Reshaping a minibinder against an IrrE-like domain

The binder covers a mostly helical surface, with adjoining loops, on an IrrE N-terminal-like domain-containing protein from Acetobacteraceae. All structures and effects on binding here are a model's informed guesses, not measurements.

Target sequence: MPDPILTPDEVLSRYWERGKLPIDLKVIAKKAGIKLEEKNRDALGDVSGWYRPASNGQPATIEVNVSEPANRIRFTLAHELGHHFLGHEASPRDTTKQFNIYNWDPIEVAANKYAAQLLMPASYVRAAVINRSMTSLNALAKAFGVSTVAMKIRLQELGYIS

Starting binder, 87 residues: MREIDELPVKAYREEDGERVPIYGWVRYNPETGEYEFEEWEPEEIDDGYDDSFQMALALLGVGEMSEEQRRELQRQIDAAVERYLRR

Computed backbone of the complex, before any changes:
């Protein structure tokens, strides 16, 4: 598998204020020179977002469906930034269909992993848990702007809970 | 195969001919050797929980499993949900 254009840590170091939460993916997209187009259900239907790489003198573009819930909008932005920094081809994101373990796309899984790492960076999680003694799952999820389920899985992966 | 002790799951209950989504944890029970489903309370469901399943699958390393391993895990998840819905 090819290396990413930038890792999540490199993106945050270059485009985001150290330690600031929650991560604002719109700021990151803008500073990275990515055109962000906010569209509604009339324009996108049930599609949550689109990623198009830079082409023919046009910048890379992310479209996001702002008719969706706030946490989904944040995750969609992070997911599409994942496609960008992983160097992927153009793709839509349709989250209206159930995904299961059997029918999944490695490209989309890689973008989802990247998104989780952008939204819940390891060093930021360590600072919150260790330095700030934040032990409430709900408080951590709110601080990072993610669901409690996502926060729990990330804490388990990083070794802070079993 | 027991590489995953718990994972979040979106499944469906049939109600009046319609598929109604239900959400919960599937956890491995070492005493029975089987996965068990625990449905979330309605107030435990929040914004973006569908994305949480996709994040969880990515972070849990499902992408490193063979197609056969993923299919088997899905069968075990389905069985756990089915047992839960039968009670």

Each variant is built on the running best and compared with it, and its changes are kept only if it takes over. Changed residues belong to the binder, and the residues they touch belong to the target.

1. In the binder's first helix, Leu57 rests against Ile101. What does changing Leu57 to Trp do? Computed binding goes up, and this variant becomes the running best. Trp57 spreads across Phe99, Asn100, Ile101 and Trp104, and the binder's Phe53 gains contact with Val149. The broad ring probably covers this largely nonpolar loop better than leucine can.

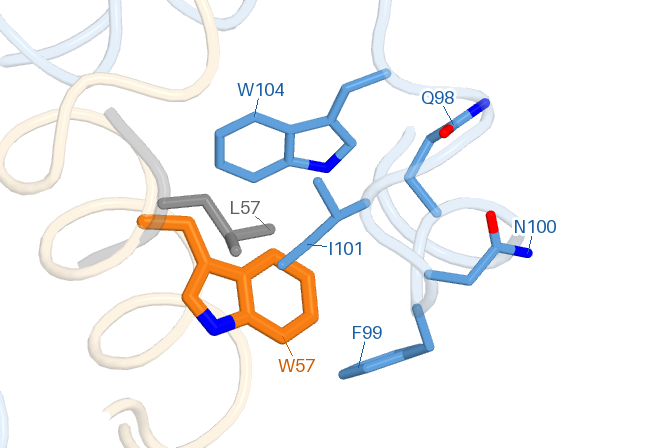
Leu57 to Trp near target Phe99, Ile101 and Trp104, with the old side chain gray, the new one orange and target residues blue. Dashes in these pictures mark polar contacts in a single prediction; the text goes by what most predictions agree on, which may be fewer bonds.

2. Asp47, in the loop before that helix, lies against Pro69. How does Asp47 to Asn fare? It scores level with the running best. Asn47 only grazes Pro69 and Arg72, so neither the charge nor close packing seems essential here.

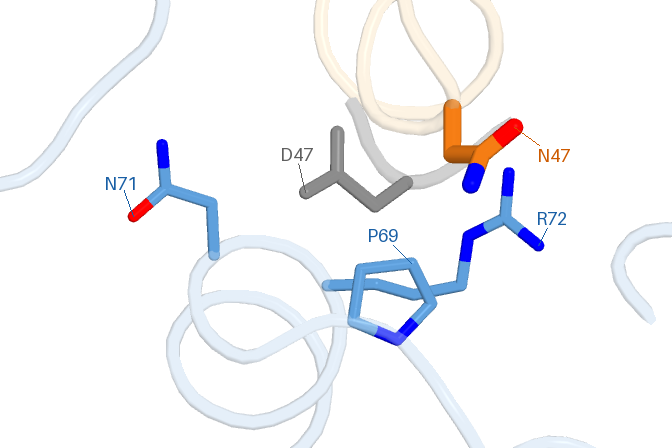
Asp47 to Asn near target Pro69, Asn71 and Arg72.

3. Asp47 touches Pro69, Trp57 covers the Phe99 to Trp104 loop, and nearby Val62 meets Ile101 and Trp104. What follows from Asp47 to His, Trp57 to Leu and Val62 to Glu? The variant is far less likely to bind, by the model. His47 makes little contact, Leu57 holds only Phe99, and Glu62 only Trp104. Losing the ring and putting a charge beside a nonpolar patch may both contribute.

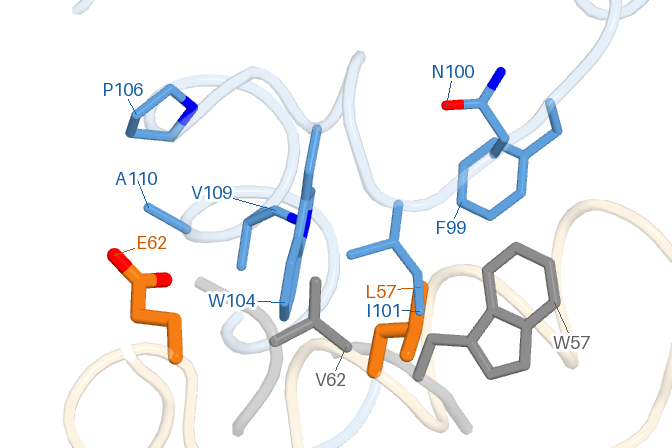
Trp57 to Leu and Val62 to Glu near target Phe99, Ile101 and Trp104.

4. Trp25, on a strand, lies over Val149, Lys152 and Ile153. In the first helix, Asp50 brushes Arg72 and Phe99, while Leu59 sits among Ala116, Ile153, Arg154 and Glu157. What of Trp25 to Tyr, Asp50 to Gln and Leu59 to Phe? Computed binding drops sharply. Gln50 hydrogen-bonds to Arg72 and Phe59 adds Lys113, but Tyr25 has no stable contact, and the binder's Asp51 loses its salt bridge to Arg72. Those losses may outweigh the gains, though no change is isolated.

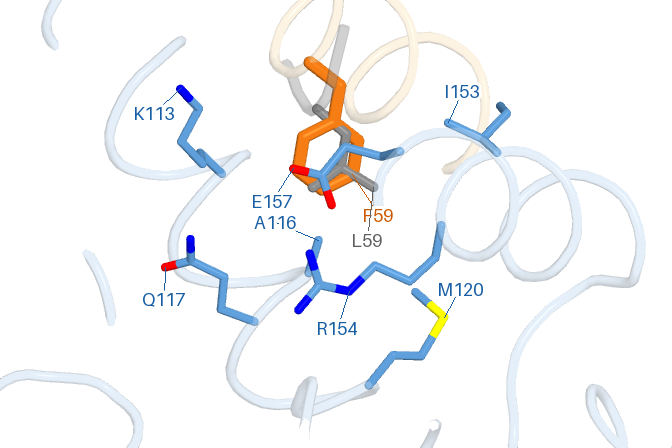
Leu59 to Phe near target Lys113, Ala116, Ile153 and Glu157.

5. Asp51, in the first helix, forms salt bridges with Arg72 and Arg93 and touches Phe75. What happens with Asp51 to Trp? Computed binding hardly moves. Trp51 lies against the same residues plus Thr95, so added packing plausibly offsets the lost charge pairing.

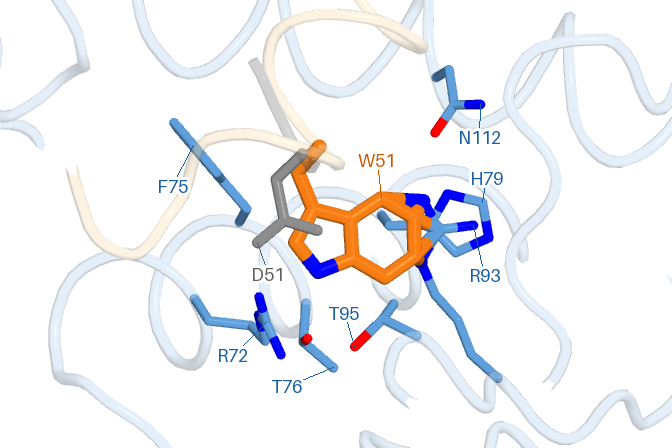
Asp51 to Trp near target Arg72, Phe75, Arg93 and Thr95.

6. With Asp47 still against Pro69, what does Asp47 to His do alone? The variant performs much like the running best in silico. His47 finds no lasting partner, again suggesting a tolerant position and pointing to the other changes as the trouble in variant 3.

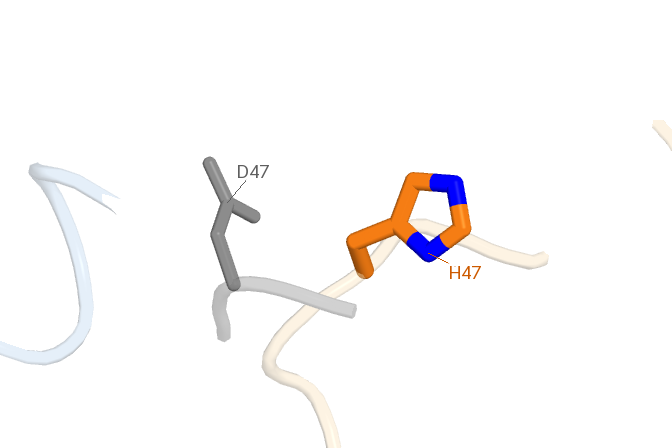
Asp47 to His, with the old binder overlaid on the new pose and no target residue near enough to draw.

7. The loop residue Trp40 rests on Val149, which Tyr49 in the first helix only skims. Gly63, just beyond that helix, skims Val109. How do Trp40 to Met, Tyr49 to Ile and Gly63 to Asp fare? The variant scores far above the running best and replaces it. Met40 and Ile49 both pack against Val149, Asp63 meets Val109, and the binder's Asp47 gains a hydrogen bond to Asn71. Aliphatic side chains may fit around Val149 better than these rings did, but the credit cannot be divided.

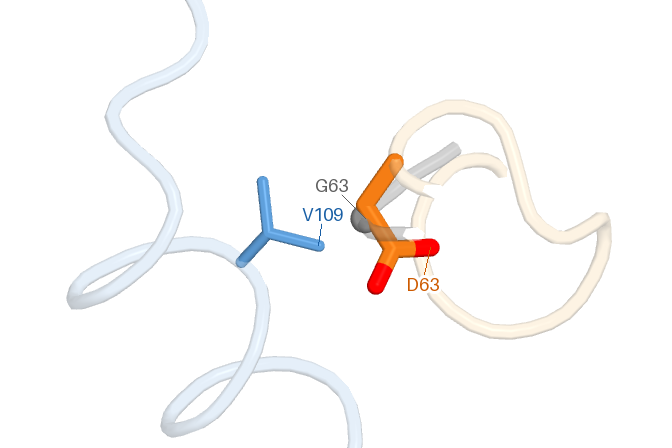
Gly63 to Asp beside target Val109.

8. Glu3, in a loop, has no steady partner, Asp50 now pairs with Arg72, and Trp57 covers its usual patch. What comes of Glu3 to Pro, Asp50 to Gly and Trp57 to Leu? The variant underperforms in silico. Pro3 and Gly50 make no stable contact, and Leu57 misses Trp104. The lost salt bridge and smaller side chain at 57 are plausible causes, and glycine may also loosen the helix.

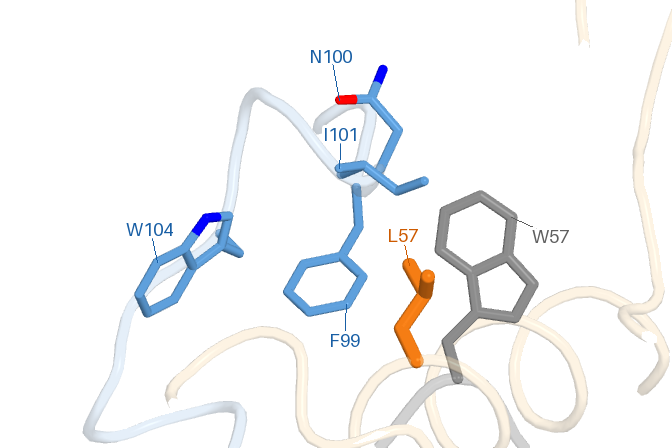
Trp57 to Leu near target Phe99, Asn100, Ile101 and Trp104.

9. Glu6, on the first strand, forms a salt bridge with Lys152 and a hydrogen bond with Gln156. Ala56, in the first helix, touches Ile153, and Asp63 touches Val109. What about Glu6 to Ala, Ala56 to Asp and Asp63 to Tyr? Computed binding falls steeply. Tyr63 adds Ile101 and Trp104, but Ala6 loses both polar links, and Asp56 presses against Ala150 and Ile153. A charge in that nonpolar spot is probably costly, although it is not tested alone.

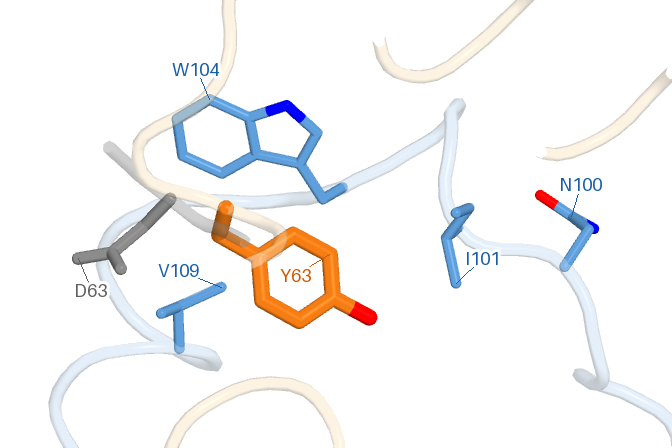
Asp63 to Tyr near target Ile101, Trp104 and Val109.

10. Asp63 sits against Val109, so what does Asp63 to Ile do? The variant is about as likely to bind, by the model. Ile63 touches Pro106 as well as Val109, and the tie suggests that this position does not need a charge.

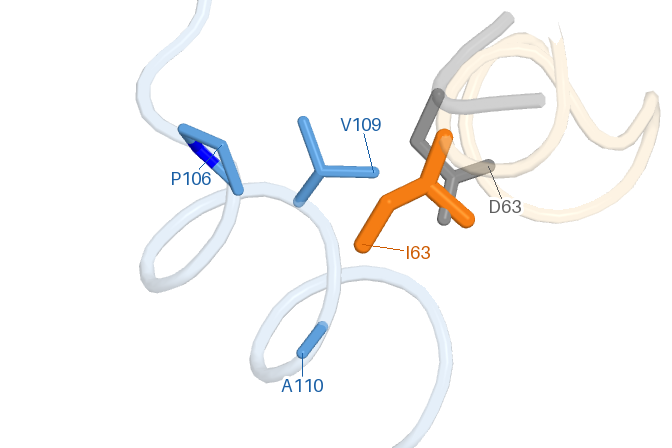
Asp63 to Ile near target Pro106, Val109 and Ala110.

11. Ile49 meets Val149, Leu59 nestles among Ala116, Ile153, Arg154 and Glu157, and the loop residue Glu64 grazes Lys113. What results from Ile49 to Met, Leu59 to Ala and Glu64 to Gln? The variant scores far below the running best. Met49 keeps Val149 and Gln64 loses its faint contact, while Ala59 scarcely reaches Ile153 and Glu157. The space vacated by leucine is the likeliest explanation, though the changes come together.

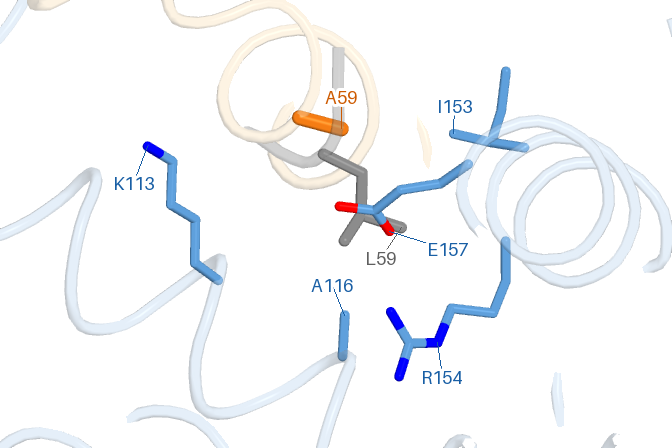
Leu59 to Ala near target Ala116, Ile153, Arg154 and Glu157.

12. Ala79, in the second helix, has no regular target contact. What does Ala79 to Arg do? Computed binding stays about the same. Arg79 finds no partner either, as expected away from the interface.

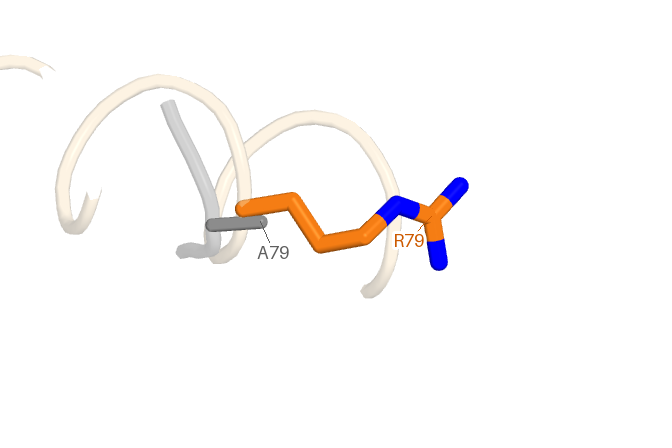
Ala79 to Arg, with no target residue near enough to draw.

13. Phe53 in the first helix touches Val149, while Arg70 and Leu73 in the second rest on Ile101. How do Phe53 to Tyr, Arg70 to Lys and Leu73 to Glu fare? They underperform by a wide margin in silico. Tyr53 keeps Val149 and Lys70 adds Tyr102, but Glu73 nearly loses Ile101. Replacing nonpolar cover with a charge may hurt, yet the contacts do not fully explain so large a drop.

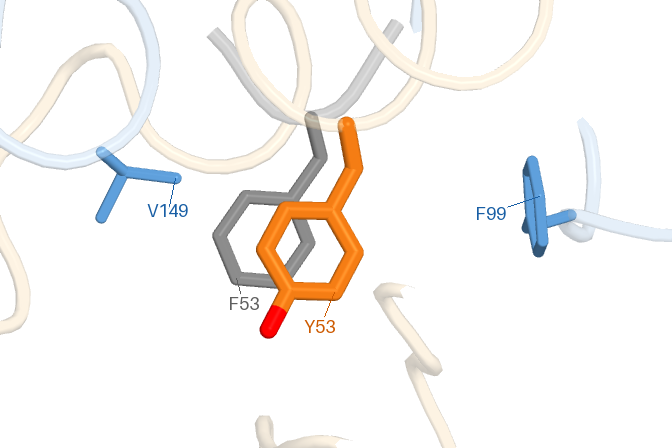
Phe53 to Tyr near target Phe99 and Val149.

14. Arg2, at the start of the chain, has no stable contact. What follows from Arg2 to Lys? The variant scores about even with the running best. Lys2 keeps the charge and likewise stays clear of the target.

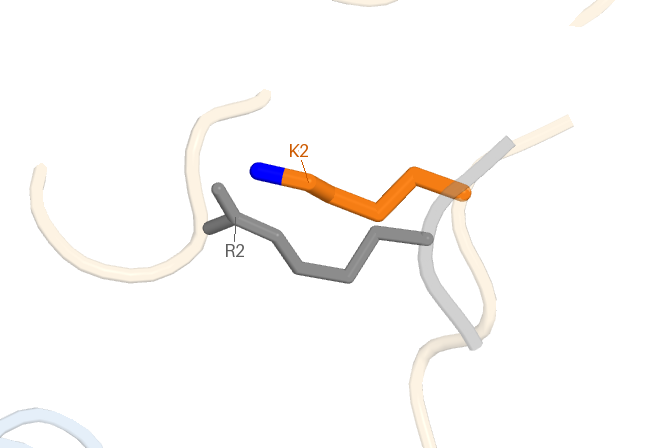
Arg2 to Lys, with no target residue near enough to draw.

15. Glu6 holds Lys152 and Gln156, the loop residue Glu44 brushes Thr148 and Val149, and Arg70 rests on Ile101. What of Glu6 to Pro, Glu44 to Ala and Arg70 to Ile? Computed binding goes down. Ile70 adds Tyr102 and Trp104, and Ala44 still brushes Val149, but Pro6 loses the salt bridge and only grazes Gln156. As in variant 9, removing Glu6 may contribute, and proline could also disturb the strand.

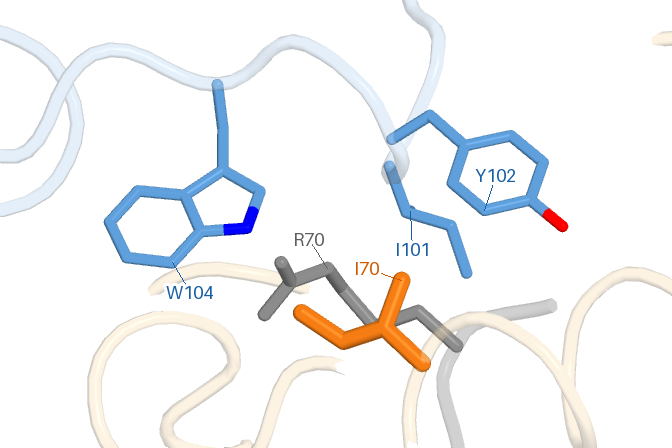
Arg70 to Ile near target Ile101, Tyr102 and Trp104.

16. Asp47 touches Pro69 and hydrogen-bonds to Asn71, Asp50 pairs with Arg72, and Ser52 in the first helix hydrogen-bonds to Ser147. What happens with Asp47 to Met, Asp50 to Tyr and Ser52 to Val? By the model, binding becomes much less likely. Met47 keeps Pro69, Tyr50 meets Phe99, and Val52 meets Val149 and Ala150, but the polar links are gone. The new packing apparently cannot replace them all at once.

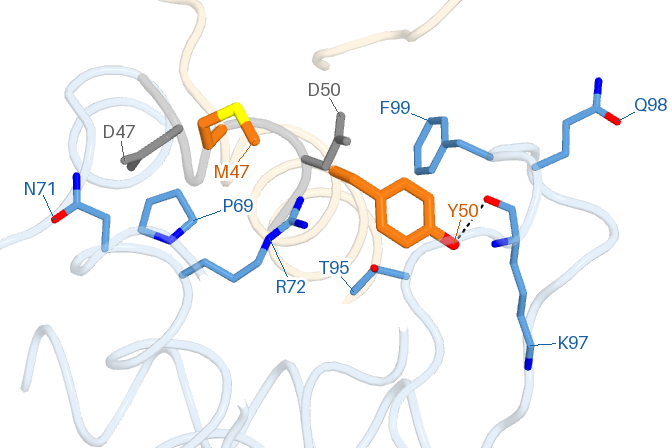
Asp47 to Met and Asp50 to Tyr near target Pro69, Asn71, Arg72 and Phe99.

17. Gln54, in the first helix, hydrogen-bonds to Arg93 and touches Phe99. What does Gln54 to Leu do? Computed binding is essentially unchanged. Leu54 lies against Phe75 and Trp104 instead, seemingly an even trade of a hydrogen bond for nonpolar contact.

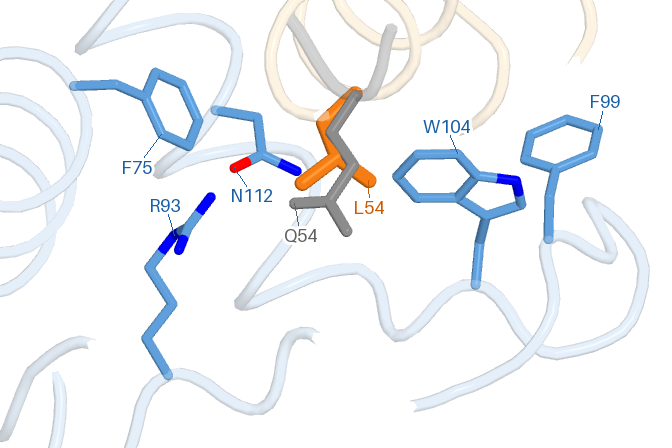
Gln54 to Leu near target Phe75, Arg93, Phe99 and Trp104.

The best design overall is variant 7, which carries Trp40 to Met, Tyr49 to Ile, Leu57 to Trp and Gly63 to Asp. It scores far above the start, and the model is confident in its interface.

Final sequence: MREIDELPVKAYREEDGERVPIYGWVRYNPETGEYEFEEMEPEEIDDGIDDSFQMAWALLGVDEMSEEQRRELQRQIDAAVERYLRR

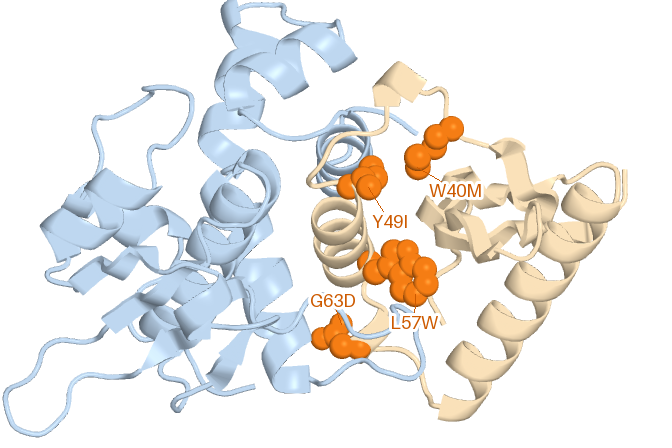
The final complex, with the target pale blue, the binder pale orange and side chains that differ from the start as orange spheres.

The predictions favor a binder whose first helix carries most of the interface. The clearest preference is a large aromatic at binder position 57, over the target's Phe99 to Trp104 loop. Evidence from combined changes also favors Trp25, Met40 and Ile49 around the target's Val149, a small uncharged residue at 56 and leucine at 59 against its Ile153, and nonpolar residues at 62 and 73 beside its Trp104 and Ile101.

Around that core, the predictions favor keeping the binder's Glu6, Asp50 and Ser52 paired with the target's Lys152, Arg72 and Ser147. Binder positions 47, 51, 54 and 63 tolerate the single changes tried, as do the noncontacting 2 and 79. The designs to avoid, by the model, are those that put charges against nonpolar patches, shrink well-packed side chains or strip several polar links together.